# Editing an antibody Fv against a DUF3888 protein

A histidine in a loop, flanked by alanine and serine, is the landmark of this site on a DUF3888 domain-containing protein from Bacillales. Nearby helices present an arginine, a tryptophan and a glutamate.

Target sequence: MNKTMLPAIILTFLLLSFGGTPKATADTEIIPQDQFPSLLEGAFLRSLGWTILDIMEAHGDTQLFENERIEKISQNNGQYDVTLRVIGFEGAHSPPYKLIRMTIRFPGNGGNANYSVISYSHRIISDKEFEELTKNAMK

Starting Fv: VH: QVQLQQSGAELMKPGASVKISCKATGYTFDDSYMEWVKQRPGHGLEWIGEIIIFFDIKNYNEKFKGKATFTADTSSNTAYMQLSSLTSEDSAVYYCARRVWRVGEGFDYWGQGTSVTVSS VL: DIKMTQSPSSMYASLGERVTITCKASQDISNQLSWFQQKPGKSPKTLIYRANRLKDGVPSRFSGSGSGQDYSLTISSLEYEDMGIYYCLQNLKYPLTFGSGTKLEIK

Folding the sequences together gives this model.
Amino acid sequence: MNKTMLPAIILTFLLLSFGGTPKATADTEIIPQDQFPSLLEGAFLRSLGWTILDIMEAHGDTQLFENERIEKISQNNGQYDVTLRVIGFEGAHSPPYKLIRMTIRFPGNGGNANYSVISYSHRIISDKEFEELTKNAMK
Amino acid sequence: QVQLQQSGAELMKPGASVKISCKATGYTFDDSYMEWVKQRPGHGLEWIGEIIIFFDIKNYNEKFKGKATFTADTSSNTAYMQLSSLTSEDSAVYYCARRVWRVGEGFDYWGQGTSVTVSS
Amino acid sequence: DIKMTQSPSSMYASLGERVTITCKASQDISNQLSWFQQKPGKSPKTLIYRANRLKDGVPSRFSGSGSGQDYSLTISSLEYEDMGIYYCLQNLKYPLTFGSGTKLEIK
């Protein structure tokens, strides 16, 4: 009784569908804080001067700021969440110095909004932390 | 290249007013302070005040309140200082200087100076 | 007003010499201090800001140091083009105030 049957070849059909439209997906970019800002970061931040002050005032911070940096950008479905920080100061350039951090959504929630504020925080910082945070903000 | 070009020398009579211009090129005018400084011949620099151009905020040294008035024209990238009721004490070289807002720098570029002479 | 006391008022030094100019504030100014150089017939030029940060294009022989009330400008090896008047400025509080200047001459 000899069993010399060849095994059945299983034909697997691969259906390939190419309906390739690029899809916006959530992306996150962390901006190194140990490097000077790029020209693009600088240009974008400069465009936000009034926006940052308006957001600060709405959260009880009425001082001027300096040394803005982008820390993170996230993208999802055509909206961008930009996390930035600034250093608040009093008078000409007096302490108390504040680290003020905000996340701003562009464009904002709801049809005609230019932006939405997603989060806001602040704390008083020491002169030592101030020096460290401003080390790479030039240029 | 950043450049601050001031108006020319002025010979003035007591009681007159003078307006010094400072035209900025090579940078975003609105993103800076314009500082004004007095230098009498042979000695010393004295801060007159500043304009924070983006916000149109003016900060004067108390000694110069009522003497100096700051304006800016963002369409021509030109800052102005008017000195009123001139006396011989106002004879000096006057400088404009840029202070970069939002990057924490001090005065970084200076105009060439404007000499004002008030005859007795 | 914050008084800035600058010393010496004038000095002579030789080429290659280490030169130190000092500035004392009447109160703590939290490193909010700049240094300027003014050559005869010229406008001031910025050397140092924030006490110890060198402006771009300024030779590395210039350095700033100090904290609190006491600040210094150092030229590590004096060169001929370093002649002029040096001023400090505090920008912590209004009104902004300058030191009286230090005239540096080369022998």

All structures were modelled, and each outcome reflects a computed assessment of the variant's interface rather than a measurement. Numbering is sequential along each chain. Binder residues are marked VH or VL, and unmarked residues belong to the target. Each variant was compared with the parent, the best design up to that point.

## 1. VL L92Y

In CDR-L3, VL L92 lay against S94 and hydrogen-bonded through its backbone to H93 and S94. The calculation favored tyrosine, and this variant became the parent. The backbone bonds remained, while the ring also reached P95. Aromatic rings pack well on proline, which may explain the gain.

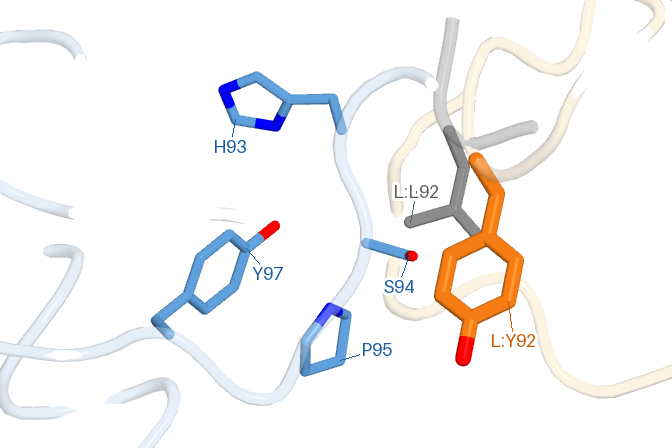
VL L92Y near H93, S94, P95 and Y97, with the old side chain gray, the new one orange and the target blue. Here and below, any dashes link polar atoms that lie close in one sampled model; the text follows the consensus of the predictions, so the two can differ.

## 2. VH R99F

VH R99, in CDR-H3, only grazed A92 and H93. Phenylalanine was computed to be neutral, and the parent was kept. The ring packed on H93 and contacts formed elsewhere, but VL Y92 lost its backbone bond to H93 and its contact with P95. Gains and losses may have cancelled.

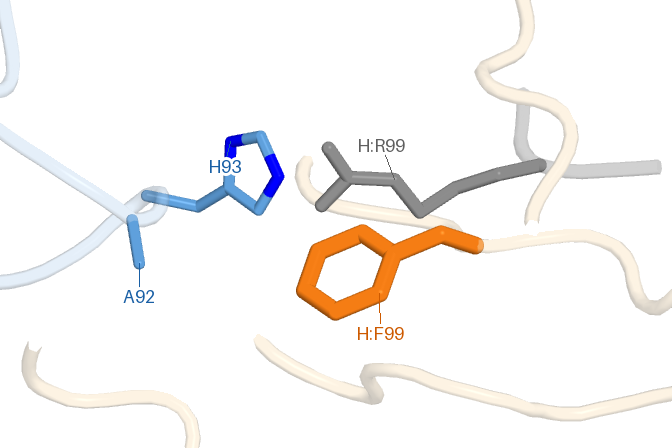
VH R99F beside A92 and H93.

## 3. VH D30E

VH D30, in CDR-H1, formed a salt bridge with R46. Lengthening it to glutamate made no appreciable difference to the calculation, and the edit was dropped. VH E30 scarcely reached R46, suggesting that this particular bridge was dispensable.

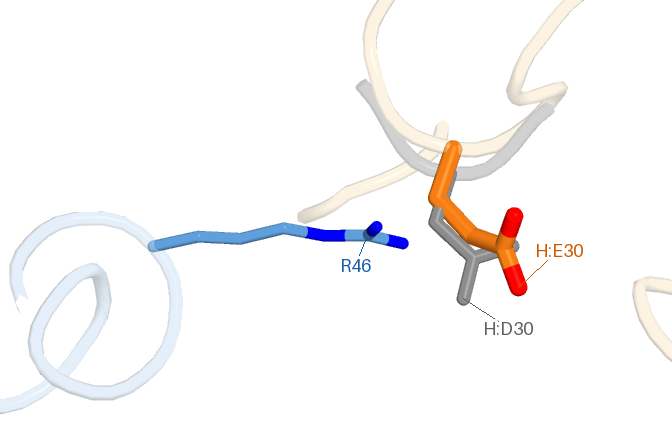
VH D30E beside R46.

## 4. VH R99Q

This edit replaced the arginine skimming A92 and H93 with uncharged glutamine. The calculation had no preference, so arginine stayed. Glutamine merely brushed H93, and new contacts elsewhere brought no net benefit. This parent apparently depended little on the charge here.

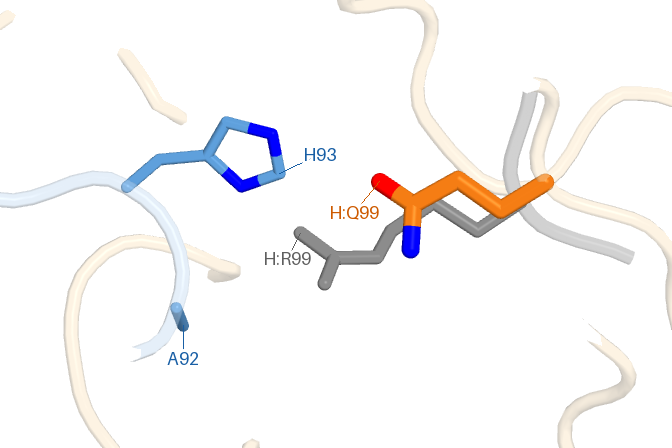
VH R99Q beside A92 and H93.

## 5. VL Y94R

The ring of VL Y94, in CDR-L3, rested on G91 and A92. Arginine was strongly disfavored by the calculation and was discarded. The variant could not be placed reliably on the target, so its contacts are unknown. Such small residues leave the backbone exposed, and a flat ring probably covers it better than a flexible, charged chain.

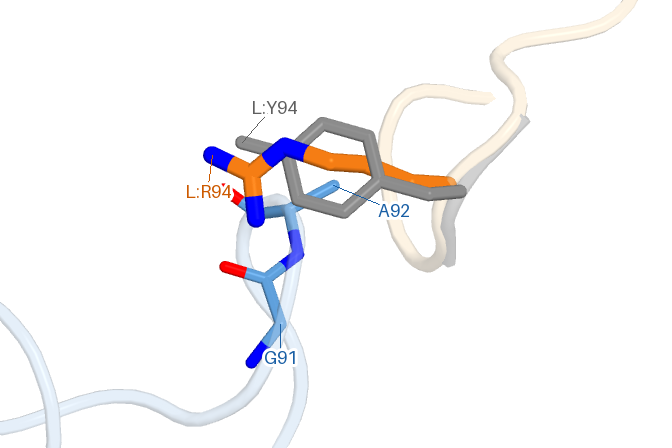
VL Y94R near G91 and A92, with the variant laid onto the parent's pose.

## 6. VH D31Q

VH D31, in CDR-H1, both packed against R46 and formed a salt bridge with it. Glutamine was computed to be unfavorable and was not retained. The packing survived, but the neutral amide could not pair charges with R46, the likely cause of the decline.

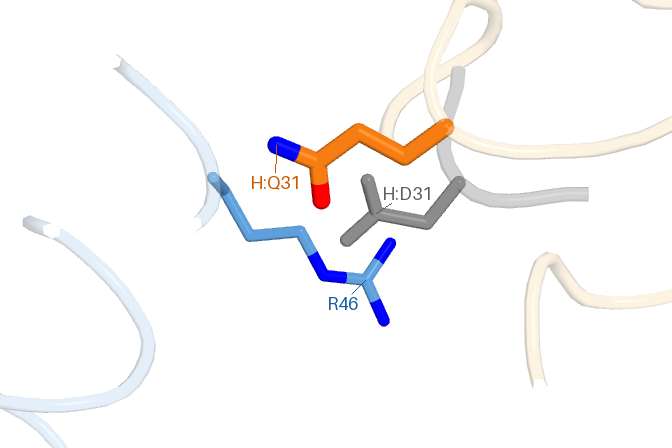
VH D31Q beside R46.

## 7. VH R102M and VL Y94F

VH R102, in CDR-H3, touched R46 and M138 and formed a salt bridge with E68, while VL Y94 covered G91 and A92. Together the edits were computed to be neutral, and neither was kept. Methionine gave up the bridge and settled against A137 and M138. Phenylalanine preserved the tyrosine's packing, hinting that the ring mattered more than the hydroxyl, although neither edit was tested alone.

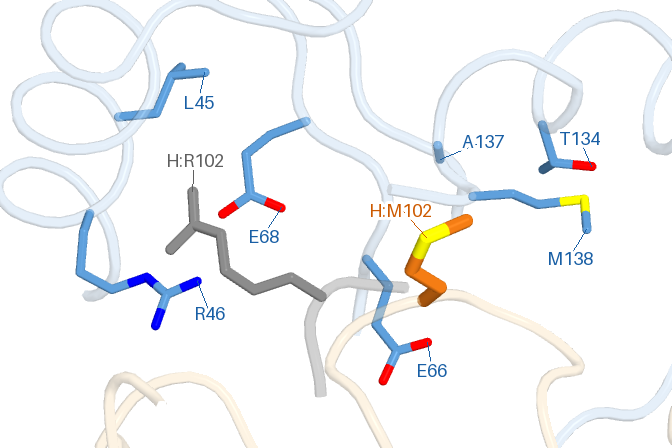
VH R102M among L45, R46, E66, E68, T134, A137 and M138.

## 8. VH V103N

VH V103, in CDR-H3, lay loosely near E66, N67, A137 and M138. Asparagine was neither favored nor disfavored, leaving the parent in place. It added a hydrogen bond to N67 and a backbone-mediated one to E66. Such bonds may only repay the cost of displacing water from polar groups.

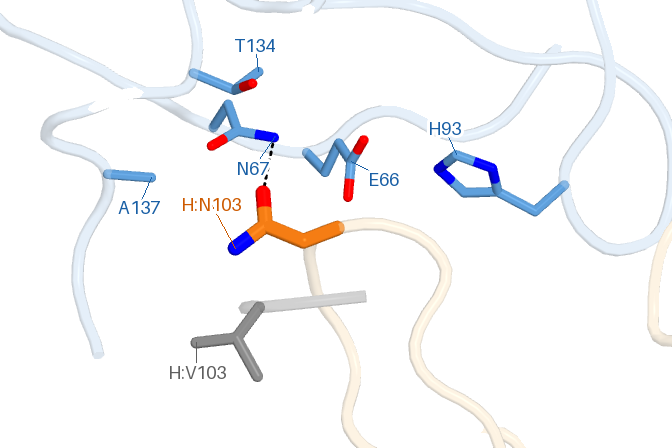
VH V103N near E66, N67, H93, T134 and A137, with the parent laid onto the new pose.

## 9. VH Y33I

VH Y33, in CDR-H1, made glancing contact with L64 and F89. Isoleucine was computed to be about equivalent and was not adopted. It packed on L64, but the pose shifted: CDR-H1 gained contacts with W50, while VH D31 lost R46 and VH F54 lost G49. One set of contacts seems to have replaced another.

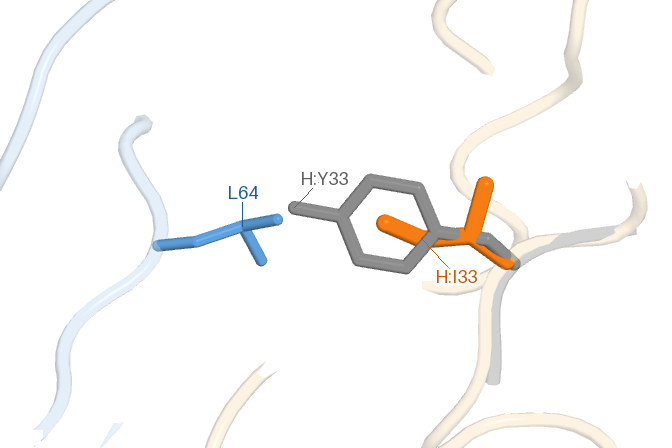
VH Y33I beside L64, with the parent laid onto the new pose.

## 10. VL Y92G

VL Y92 packed on S94 and P95, with backbone bonds to H93 and S94. Removing its side chain was favored by the calculation, making this variant the parent. Glycine lost the packing but kept both bonds and added a backbone-to-backbone bond with A92. Since tyrosine had outranked leucine, smaller was not simply better. The ring probably offered extra packing, whereas glycine's flexibility allowed a still better backbone fit.

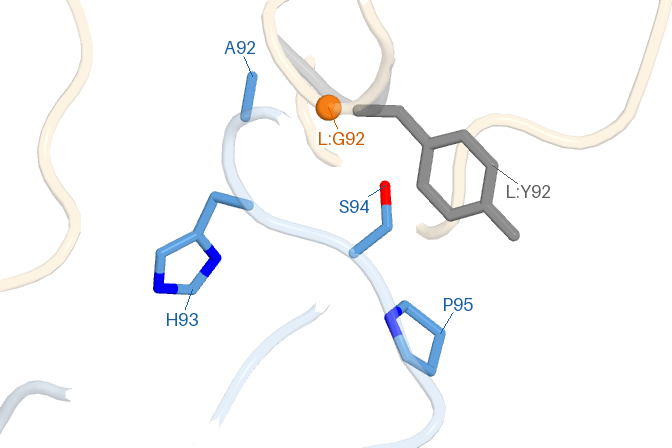
VL Y92G alongside A92, H93, S94 and P95.

## 11. VH R99F with VL G92 in place

In the new parent, VH R99 hydrogen-bonded to the backbone of A92. This time phenylalanine was computed to be unfavorable, and arginine was retained. The ring again packed on H93, but the pose moved. Despite some new contacts, VH F54 lost W50, VH W101 lost its bond to F65, and VH R102 lost its bridge to E68. An edit tolerated earlier had become costly, plausibly because the arginine now helped hold the loop.

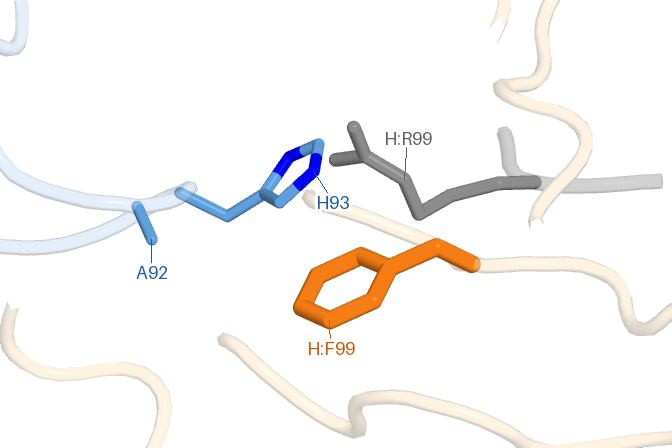
VH R99F beside A92 and H93.

## 12. VH R102W and VL K93L

VH R102 packed and paired charges with E68, while VL K93, in CDR-L3, barely reached A92 and S94. The calculation strongly disfavored the pair, and both were discarded. Tryptophan lay against R46 instead of E68, and leucine remained peripheral. The bond from VH W101 to F65 and the bridge from VL R50 to E131 also disappeared. The bulky indole may have disturbed CDR-H3, but the two edits' effects cannot be separated.

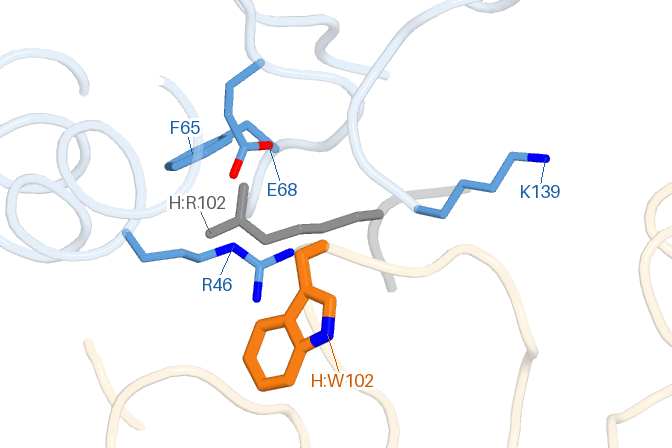
VH R102W among R46, F65, E68 and K139.

## 13. VH W101S

VH W101, in CDR-H3, packed on F65 and hydrogen-bonded to its backbone. Serine was computed to be roughly neutral, and the parent stood. It made only faint contact with E66, F89, A92 and H93. The contacts do not explain why losing the tryptophan cost so little.

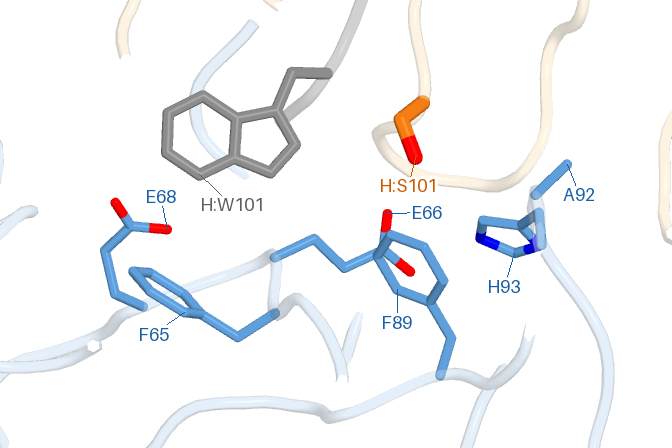
VH W101S among F65, E66, E68, F89, A92 and H93.

## 14. VH V100P and VH G104L

Within CDR-H3, VH V100 had no persistent target contact, and VH G104 made a backbone hydrogen bond to E66. The combination was computed to be favorable, and both edits were carried forward. Leucine packed against E66 and H93 in place of that bond, proline stayed clear of the target, and VL R50 lost its bridge to E131. Leucine may have filled a gap while proline stiffened the loop, but neither can be credited alone.

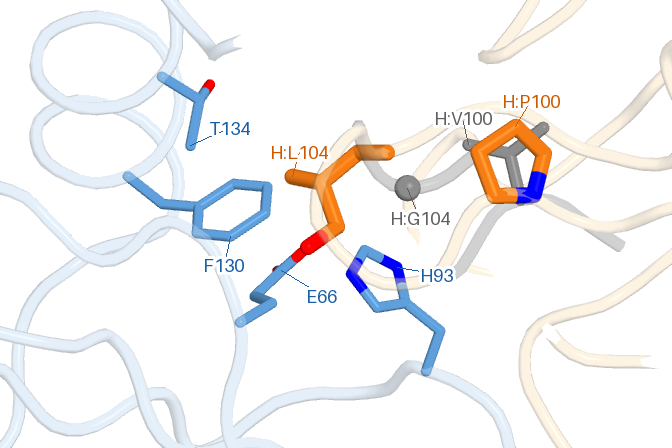
VH V100P and VH G104L with E66, H93, F130 and T134.

## What the predictions favor at this site

The best design differed from the start by VL L92G, VH V100P and VH G104L. It was strongly favored over the start by the calculation, although its predicted interface was only moderately confident.

Final Fv: VH: QVQLQQSGAELMKPGASVKISCKATGYTFDDSYMEWVKQRPGHGLEWIGEIIIFFDIKNYNEKFKGKATFTADTSSNTAYMQLSSLTSEDSAVYYCARRPWRVLEGFDYWGQGTSVTVSS VL: DIKMTQSPSSMYASLGERVTITCKASQDISNQLSWFQQKPGKSPKTLIYRANRLKDGVPSRFSGSGSGQDYSLTISSLEYEDMGIYYCLQNGKYPLTFGSGTKLEIK

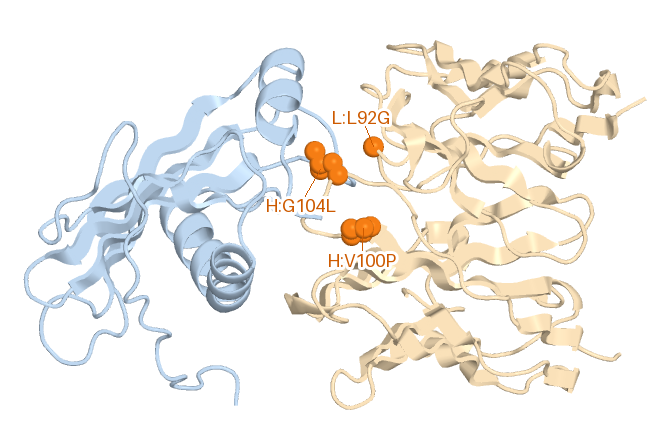
The final complex, with the target pale blue, the binder pale orange and side chains changed from the start as orange spheres.

The predictions favored a close fit to the target loop from G91 to P95. That meant glycine at VL 92 for backbone pairing, an aromatic ring at VL 94, and, with that glycine present, arginine at VH 99 to bond with A92. Leucine at VH 104, introduced with proline at VH 100, joined VL Q32 in packing on H93.

Elsewhere, VH F54 and VH F55 covered the helix around W50, and VL R53 paired with E131, though none was edited. Acidic CDR-H1 residues suited R46: VH D31 was preferred to glutamine, although VH D30 supplied the bridge in the final model. VH W101 and VH R102 contacted F65 and E68, yet each was replaced in one variant without a clear penalty.

The predictions argued against arginine at VL 94, glutamine at VH 31, phenylalanine at VH 99 alongside VL G92, and VH W102 combined with VL L93. Extra contacts often brought no computed gain, particularly when they displaced existing ones.